User: The target is a cytochrome b5 heme-binding domain-containing protein from Wickerhamomyces.

Target sequence: MTEQETSHTTTDSSSNSNSKFTPKIPVKLNPPDFTTKFSKTELLQYNGKSPEVDYKRYIAIKNHIFDVTSNEQMYGDGKSYSVFCGYDCSRALGLSSLKKQDIVDKCGQFDDYTERQWKVLNDWYLFFEKRYNIVGVLQDDTK

Starting nanobody, numbered sequentially along the chain: DVQLVESGGGLVQPGGSLRLSCAASESPSDDSLTAWYRQGPGEQRELVAVIRGYILTLYADSVKGRFTISRDNAKNMVYLLMSNLRPEDTAVYYCNRDNKPPWGQGTQVTVSS

This is the structural model for those sequences.
Amino acid sequence: MTEQETSHTTTDSSSNSNSKFTPKIPVKLNPPDFTTKFSKTELLQYNGKSPEVDYKRYIAIKNHIFDVTSNEQMYGDGKSYSVFCGYDCSRALGLSSLKKQDIVDKCGQFDDYTERQWKVLNDWYLFFEKRYNIVGVLQDDTK
Amino acid sequence: DVQLVESGGGLVQPGGSLRLSCAASESPSDDSLTAWYRQGPGEQRELVAVIRGYILTLYADSVKGRFTISRDNAKNMVYLLMSNLRPEDTAVYYCNRDNKPPWGQGTQVTVSS
């Protein structure tokens, strides 16, 4: 129908927003799991060193848990990102920080975040969302 | 396999600046991670800065705020701009993709006190 042509004022925004961080080699992803819940204590087991969870490596970003097990090159023992496995990395990623305090001790603290740091965190989330399966949500129900 | 060659090191006074270069033999994918490491005398190699894509960066606490990692895909280059250098920054600096052999010869940075 020609009516859609006269009312269609949108530019092709998919190339501007959807192309950000899109992998050049397509990644096949499972549908995300937003129902399985993990506490921070349970997440600690997913550091690649626990046989009880089949040595899986998980990281949490913005309360979504990403399975990075298969990427041993980046997350395996002694690799650049191995320090993130088992933790909520939101604070460290937003700060562009490899400081262990920002990963382990101050996890979940955003009091010093600026708008720029929230944008950096969101960019990291978009990057992960396009590359790794989401296998659950981080939910601490102590209260 | 991608070959990475470090350059740009030298002798500099405290408070000075240097820019290190990491030349790649092939264009990296946007998924690849390039990182700078350093190894001081008698020390283990330590991660200094990471870049993934064009803008996703991470820094070790010891260099955050002083060092900037960046990438020029048209030239197959990754840079480490080092400012406000201190004697403890003295090390051989290596660039590497995804912490995987082979490692290059590195480039020596000496900050004389």

Model: All structures and effects here come from comparing computed interfaces, not from measurement.

User: The binder's Asn99, in CDR3, grazes target Lys79 and Ser80. True or false: compared with the starting design, p.Asn99Gln changes binding very little.

Model: True, as predicted, so the start remains the current lead. Gln99 hydrogen-bonds to Ser80, including its backbone, without a net gain. The longer amide seems to be an acceptable substitute.

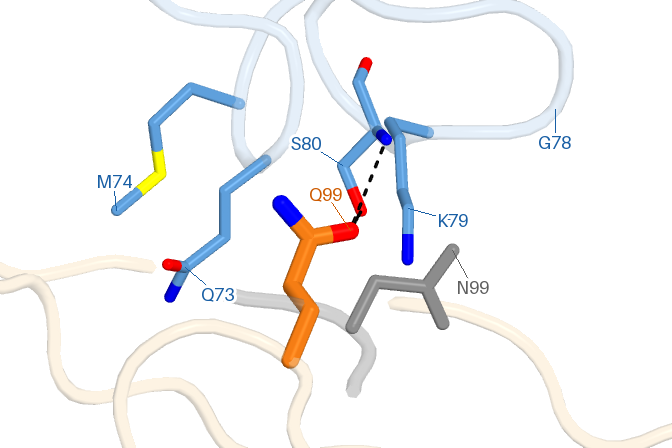
The p.Asn99Gln swap near target Lys79 and Ser80, with the old side chain gray, the new one orange and target residues blue. Each close-up shows one of several predicted models, with close polar atoms joined by dashes; the text goes by what most predictions agree on, which may be fewer bonds.

User: The binder's Leu58, in CDR2, nestles among target Tyr81, Phe84, Ser96, Leu98 and Trp124. Any binding benefit from p.Leu58Thr?

Model: None. It is a severe predicted liability, and the mutant has no reliable placement on the target. Threonine is probably too short and polar to fill this largely hydrophobic pocket.

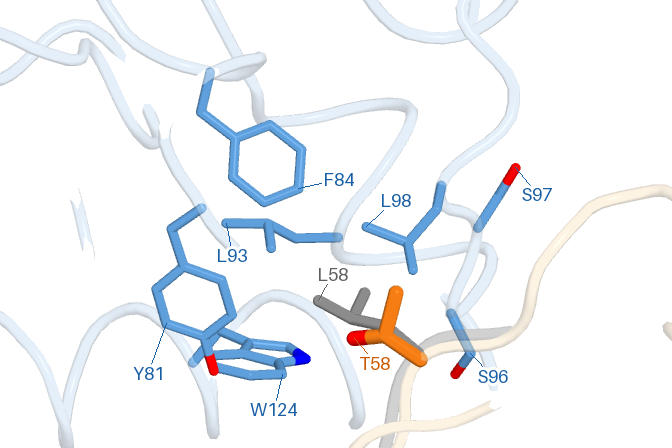
The p.Leu58Thr swap, laid onto the lead's pose, with target Tyr81, Phe84, Leu98 and Trp124.

User: The binder's Arg52, in CDR2, touches target Met74 and Phe127 and hydrogen-bonds to Tyr132. Is it correct to say that p.Arg52His outperforms the current lead?

Model: Correct; it is predicted to bind better and becomes the lead. His52 gives up Met74 and Tyr132, but hydrogen-bonds to Tyr81 and rests against Tyr81, Trp124 and Phe127. A shorter, mostly neutral side chain probably suits this aromatic patch. Elsewhere, binder Ser29 meets target Lys24, and binder Asp31 trades its salt bridge with target Arg131 for a hydrogen bond to the Lys24 backbone.

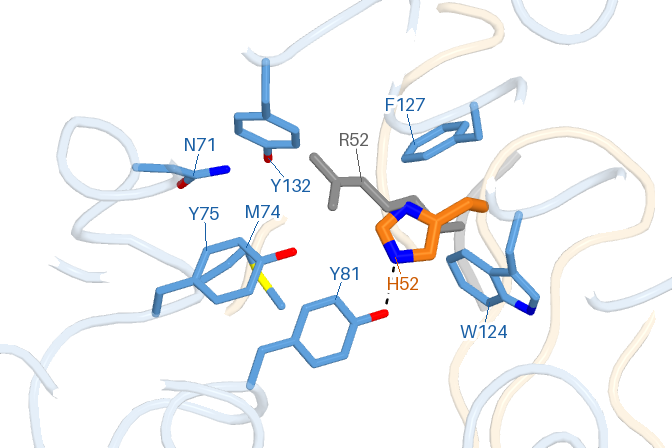
The p.Arg52His swap with target Met74, Tyr81, Trp124, Phe127 and Tyr132.

User: In this lead, the binder's Lys100, in CDR3, only brushes target Gln73. Does p.Lys100Arg sacrifice binding strength?

Model: No, predicted strength is preserved, and the lead stands. Arg100 lies more fully against Gln73, while binder Asp31 loses its bond to target Lys24. Either long, positive side chain appears to serve here.

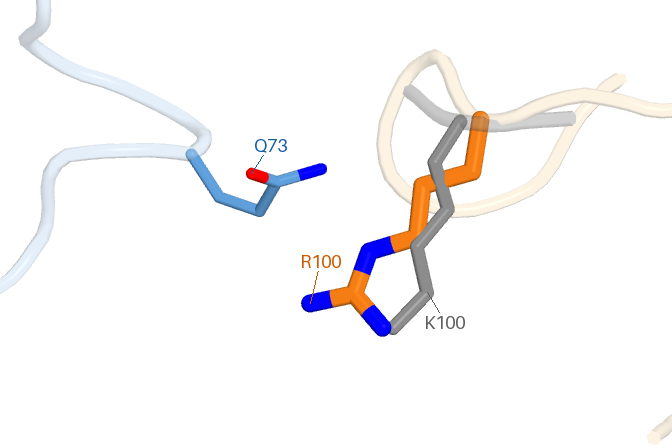
The p.Lys100Arg swap beside target Gln73.

User: The binder's Asp98, also in CDR3, makes faint contact with target Gln73. True or false: with p.Asp98His, the nanobody no longer binds as well as the current lead.

Model: True, it is predicted to bind less well. His98 presses against Gln73, and binder Asp31 regains its salt bridge with target Arg131, so the contacts do not explain the decline.

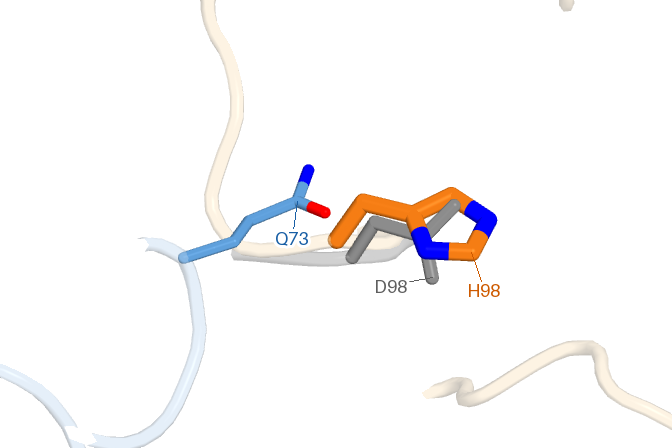
The p.Asp98His swap beside target Gln73.

User: The binder's Leu33, in CDR1, rests on target Met74. True or false: compared with the current lead, p.Leu33Met changes binding very little.

Model: False; predicted binding improves, and Met33 joins His52 in the new lead. Its partner is still Met74. The flexible, unbranched chain may fit that hydrophobic neighbor more snugly, though the contacts alone do not show why.

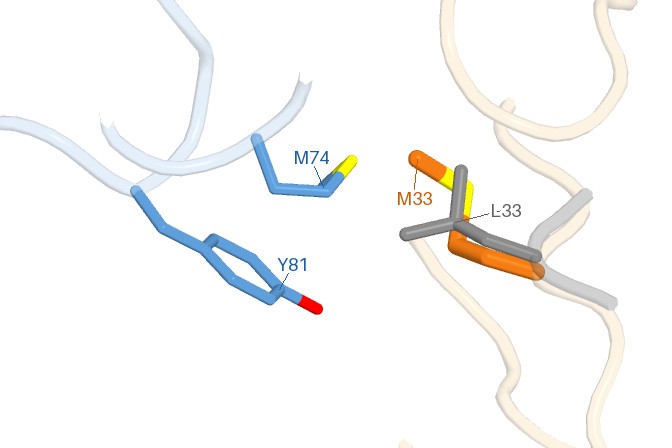
The p.Leu33Met swap with target Met74 and Tyr81.

User: The binder's Leu56, in CDR2, sits against target Phe21, Asp123, Trp124 and Phe127. Any binding benefit from p.Leu56Trp?

Model: None. Predicted binding falls sharply, and no trustworthy binding arrangement emerges. Tryptophan is hydrophobic, but its rigid double ring is probably too large for the space among these aromatics.

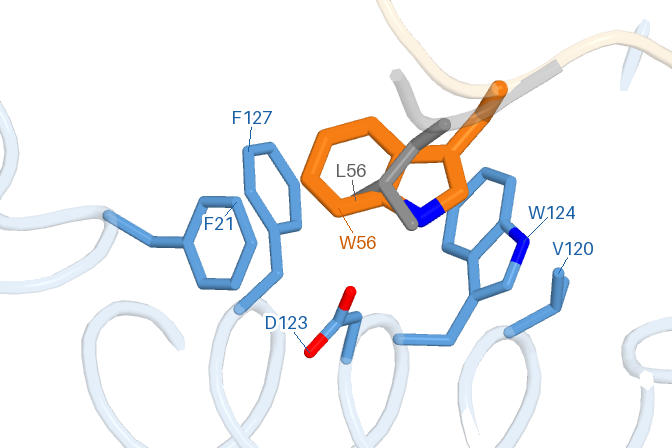
The p.Leu56Trp swap with target Phe21, Asp123, Trp124 and Phe127.

User: Take the same binder Leu56, with the same neighbors. Is it correct to say that p.Leu56Asp outperforms the current lead?

Model: Incorrect; it is predicted to underperform by a wide margin, again with no dependable placement. Aspartate would bury a negative charge among the target's rings and beside its Asp123. Together, the two mutants suggest this site needs both moderate size and hydrophobicity.

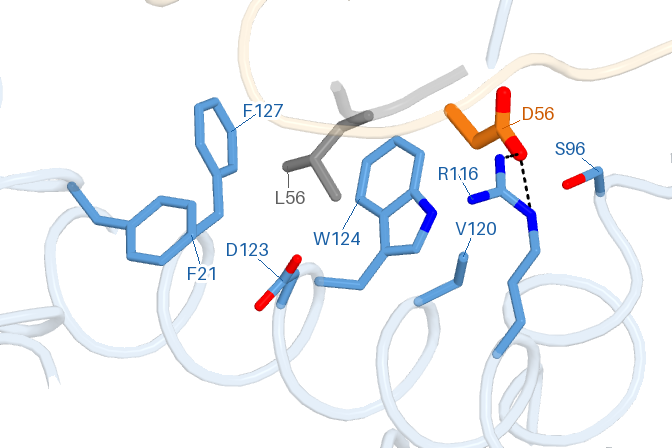
The p.Leu56Asp swap with target Phe21, Asp123, Trp124 and Phe127.

User: The binder's Tyr59, in CDR2, forms backbone-to-backbone hydrogen bonds with target Ser96 and Leu98. Does p.Tyr59Pro sacrifice binding strength?

Model: Yes, a great deal of predicted strength is sacrificed, and how the mutant would dock is uncertain. Proline lacks an amide hydrogen and restricts the backbone, so it likely breaks this pairing.

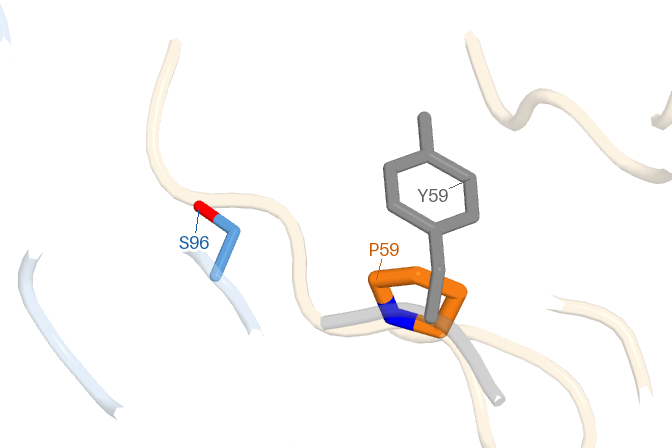
The p.Tyr59Pro swap near target Ser96.

User: The binder's His52 hydrogen-bonds to target Tyr81 and touches Tyr81, Trp124 and Phe127. True or false: with p.His52Gln, the nanobody no longer binds as well as the current lead.

Model: False; it is predicted to bind far better, and this mutant takes the lead. Gln52 keeps the Tyr81 hydrogen bond and the contacts with Trp124 and Phe127. Its flexible, neutral amide may make that bond with less crowding than a ring. Binder Val50 now meets target Tyr81, binder Asn99 meets target Lys79, and binder Asp31 recovers its salt bridge with target Arg131, although binder Leu58 loses touch with target Ser97.

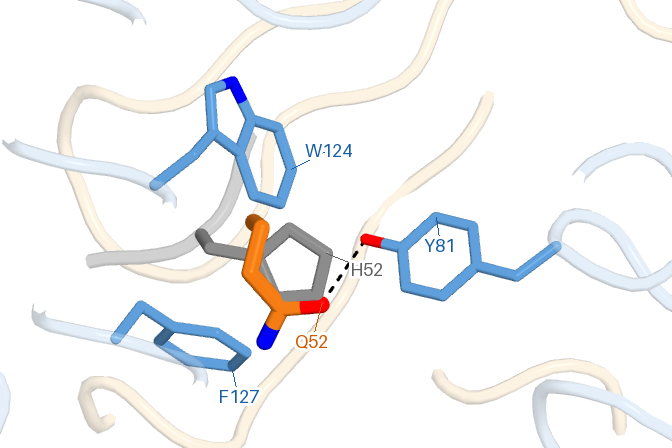
The p.His52Gln swap with target Tyr81, Trp124 and Phe127.

User: The binder's Asn99 now touches target Lys79 and hydrogen-bonds to Ser80 and the backbones of Gln73 and Ser80. True or false: compared with the current lead, p.Asn99Tyr changes binding very little.

Model: False; predicted binding deteriorates steeply. Tyr99 keeps only the Lys79 contact, and a new hydrogen bond from binder Tyr37 to target Ser80 does not compensate. The bulky ring apparently cannot reproduce the amide's bonds.

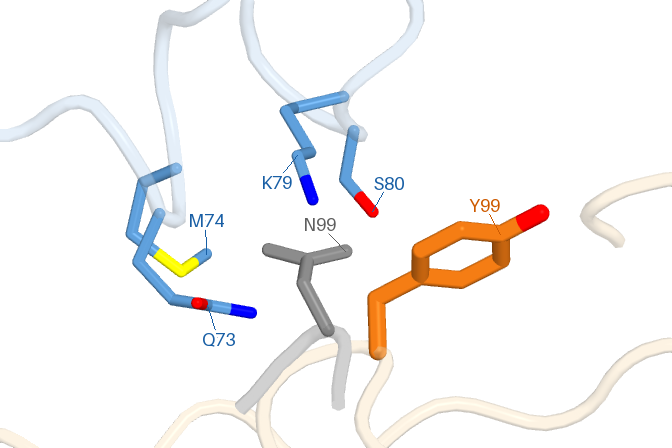
The p.Asn99Tyr swap with target Gln73, Lys79 and Ser80.

User: The binder's Asp31, in CDR1, hydrogen-bonds to the target's Lys24 backbone and forms a salt bridge with Arg131. Any binding benefit from p.Asp31Phe?

Model: None. It is a predicted liability. Phe31 lies against target Phe21, Pro23, Phe127 and Arg131, but both polar links vanish, and binder Ser29 leaves Lys24. The added hydrophobic contact seems to be worth less than the carboxylate's interactions.

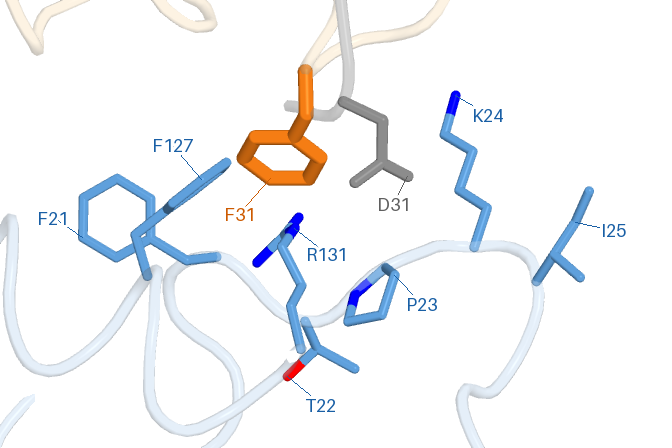
The p.Asp31Phe swap with target Phe21, Pro23, Lys24, Phe127 and Arg131.

User: The binder's Ser29, in CDR1, leans on target Lys24. Is it correct to say that p.Ser29Pro outperforms the current lead?

Model: Incorrect; predicted performance is on par, so the lead is unchanged. Pro29 keeps the Lys24 contact. Proline is probably tolerated because, unlike at binder position 59, there is no backbone pairing with the target to disrupt.

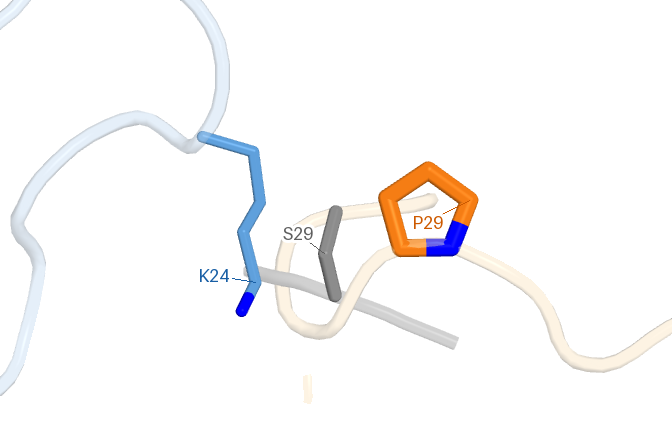
The p.Ser29Pro swap beside target Lys24.

User: Consider binder Ser29 again, still against target Lys24. Does p.Ser29Glu sacrifice binding strength?

Model: No, predicted strength is preserved, and the lead keeps its serine. Glu29 only skims Lys24, forming no salt bridge, and binder Asp31 loses its bond to that residue's backbone. A nearby opposite charge does not guarantee a useful pairing.

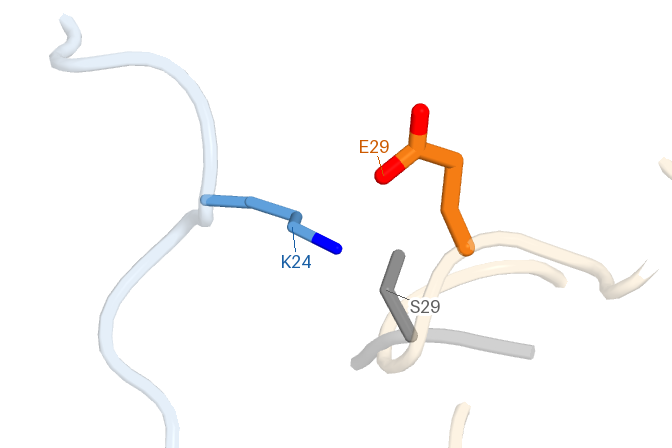
The p.Ser29Glu swap beside target Lys24.

User: Return to binder Asn99, which touches target Lys79 and hydrogen-bonds to Gln73 and Ser80. True or false: with p.Asn99Val, the nanobody no longer binds as well as the current lead.

Model: True, it is predicted to bind less well. Val99 retains Lys79 but loses the hydrogen bonds. New ones, from binder Asp30 to the target's Phe21 backbone and binder Tyr37 to target Ser80, do not make up for them. With glutamine tolerated earlier and tyrosine costlier than valine, this site seems to prefer an amide and resist bulk.

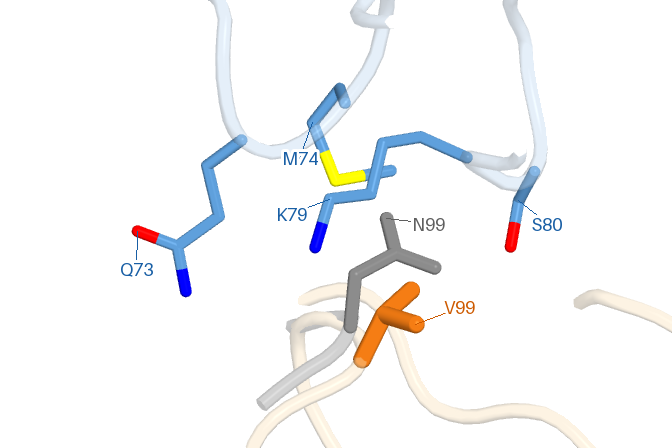
The p.Asn99Val swap with target Gln73, Lys79 and Ser80.

User: Which design comes out best overall?

Model: The one carrying p.Leu33Met and p.Arg52Gln, the latter reached by way of histidine. It has a confidently modelled interface and is predicted to bind far better than the start.

Final sequence: DVQLVESGGGLVQPGGSLRLSCAASESPSDDSMTAWYRQGPGEQRELVAVIQGYILTLYADSVKGRFTISRDNAKNMVYLLMSNLRPEDTAVYYCNRDNKPPWGQGTQVTVSS

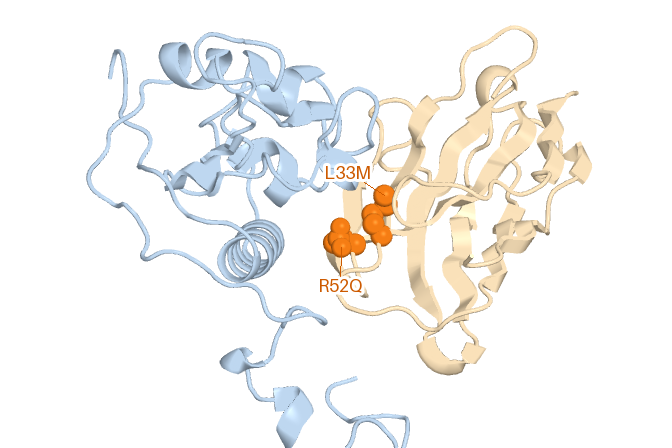
The final complex, with the target pale blue, the binder pale orange and the side chains that differ from the start as orange spheres.

User: What does this target want from a binder?

Model: The predictions favor a core built on CDR2. Binder positions 56 and 58 suit leucine-sized hydrophobic side chains set among the target's aromatics, and 59 needs a backbone free to pair with target Ser96 and Leu98. At binder position 52, a neutral hydrogen-bonding side chain reaching target Tyr81 does best, with glutamine ahead of histidine and arginine.

Around that core, they favor binder Met33 against target Met74, Asp31 linking to target Lys24 and Arg131, and an amide at 99 bonding to target Ser80. Binder positions 29 and 100 tolerate the swaps tried, without gain.

On the binder, the predictions argue most strongly against great bulk or negative charge at 56, a small polar residue at 58, proline at 59 and a large ring at 99. They also disfavor valine at 99, phenylalanine at 31 and histidine at 98.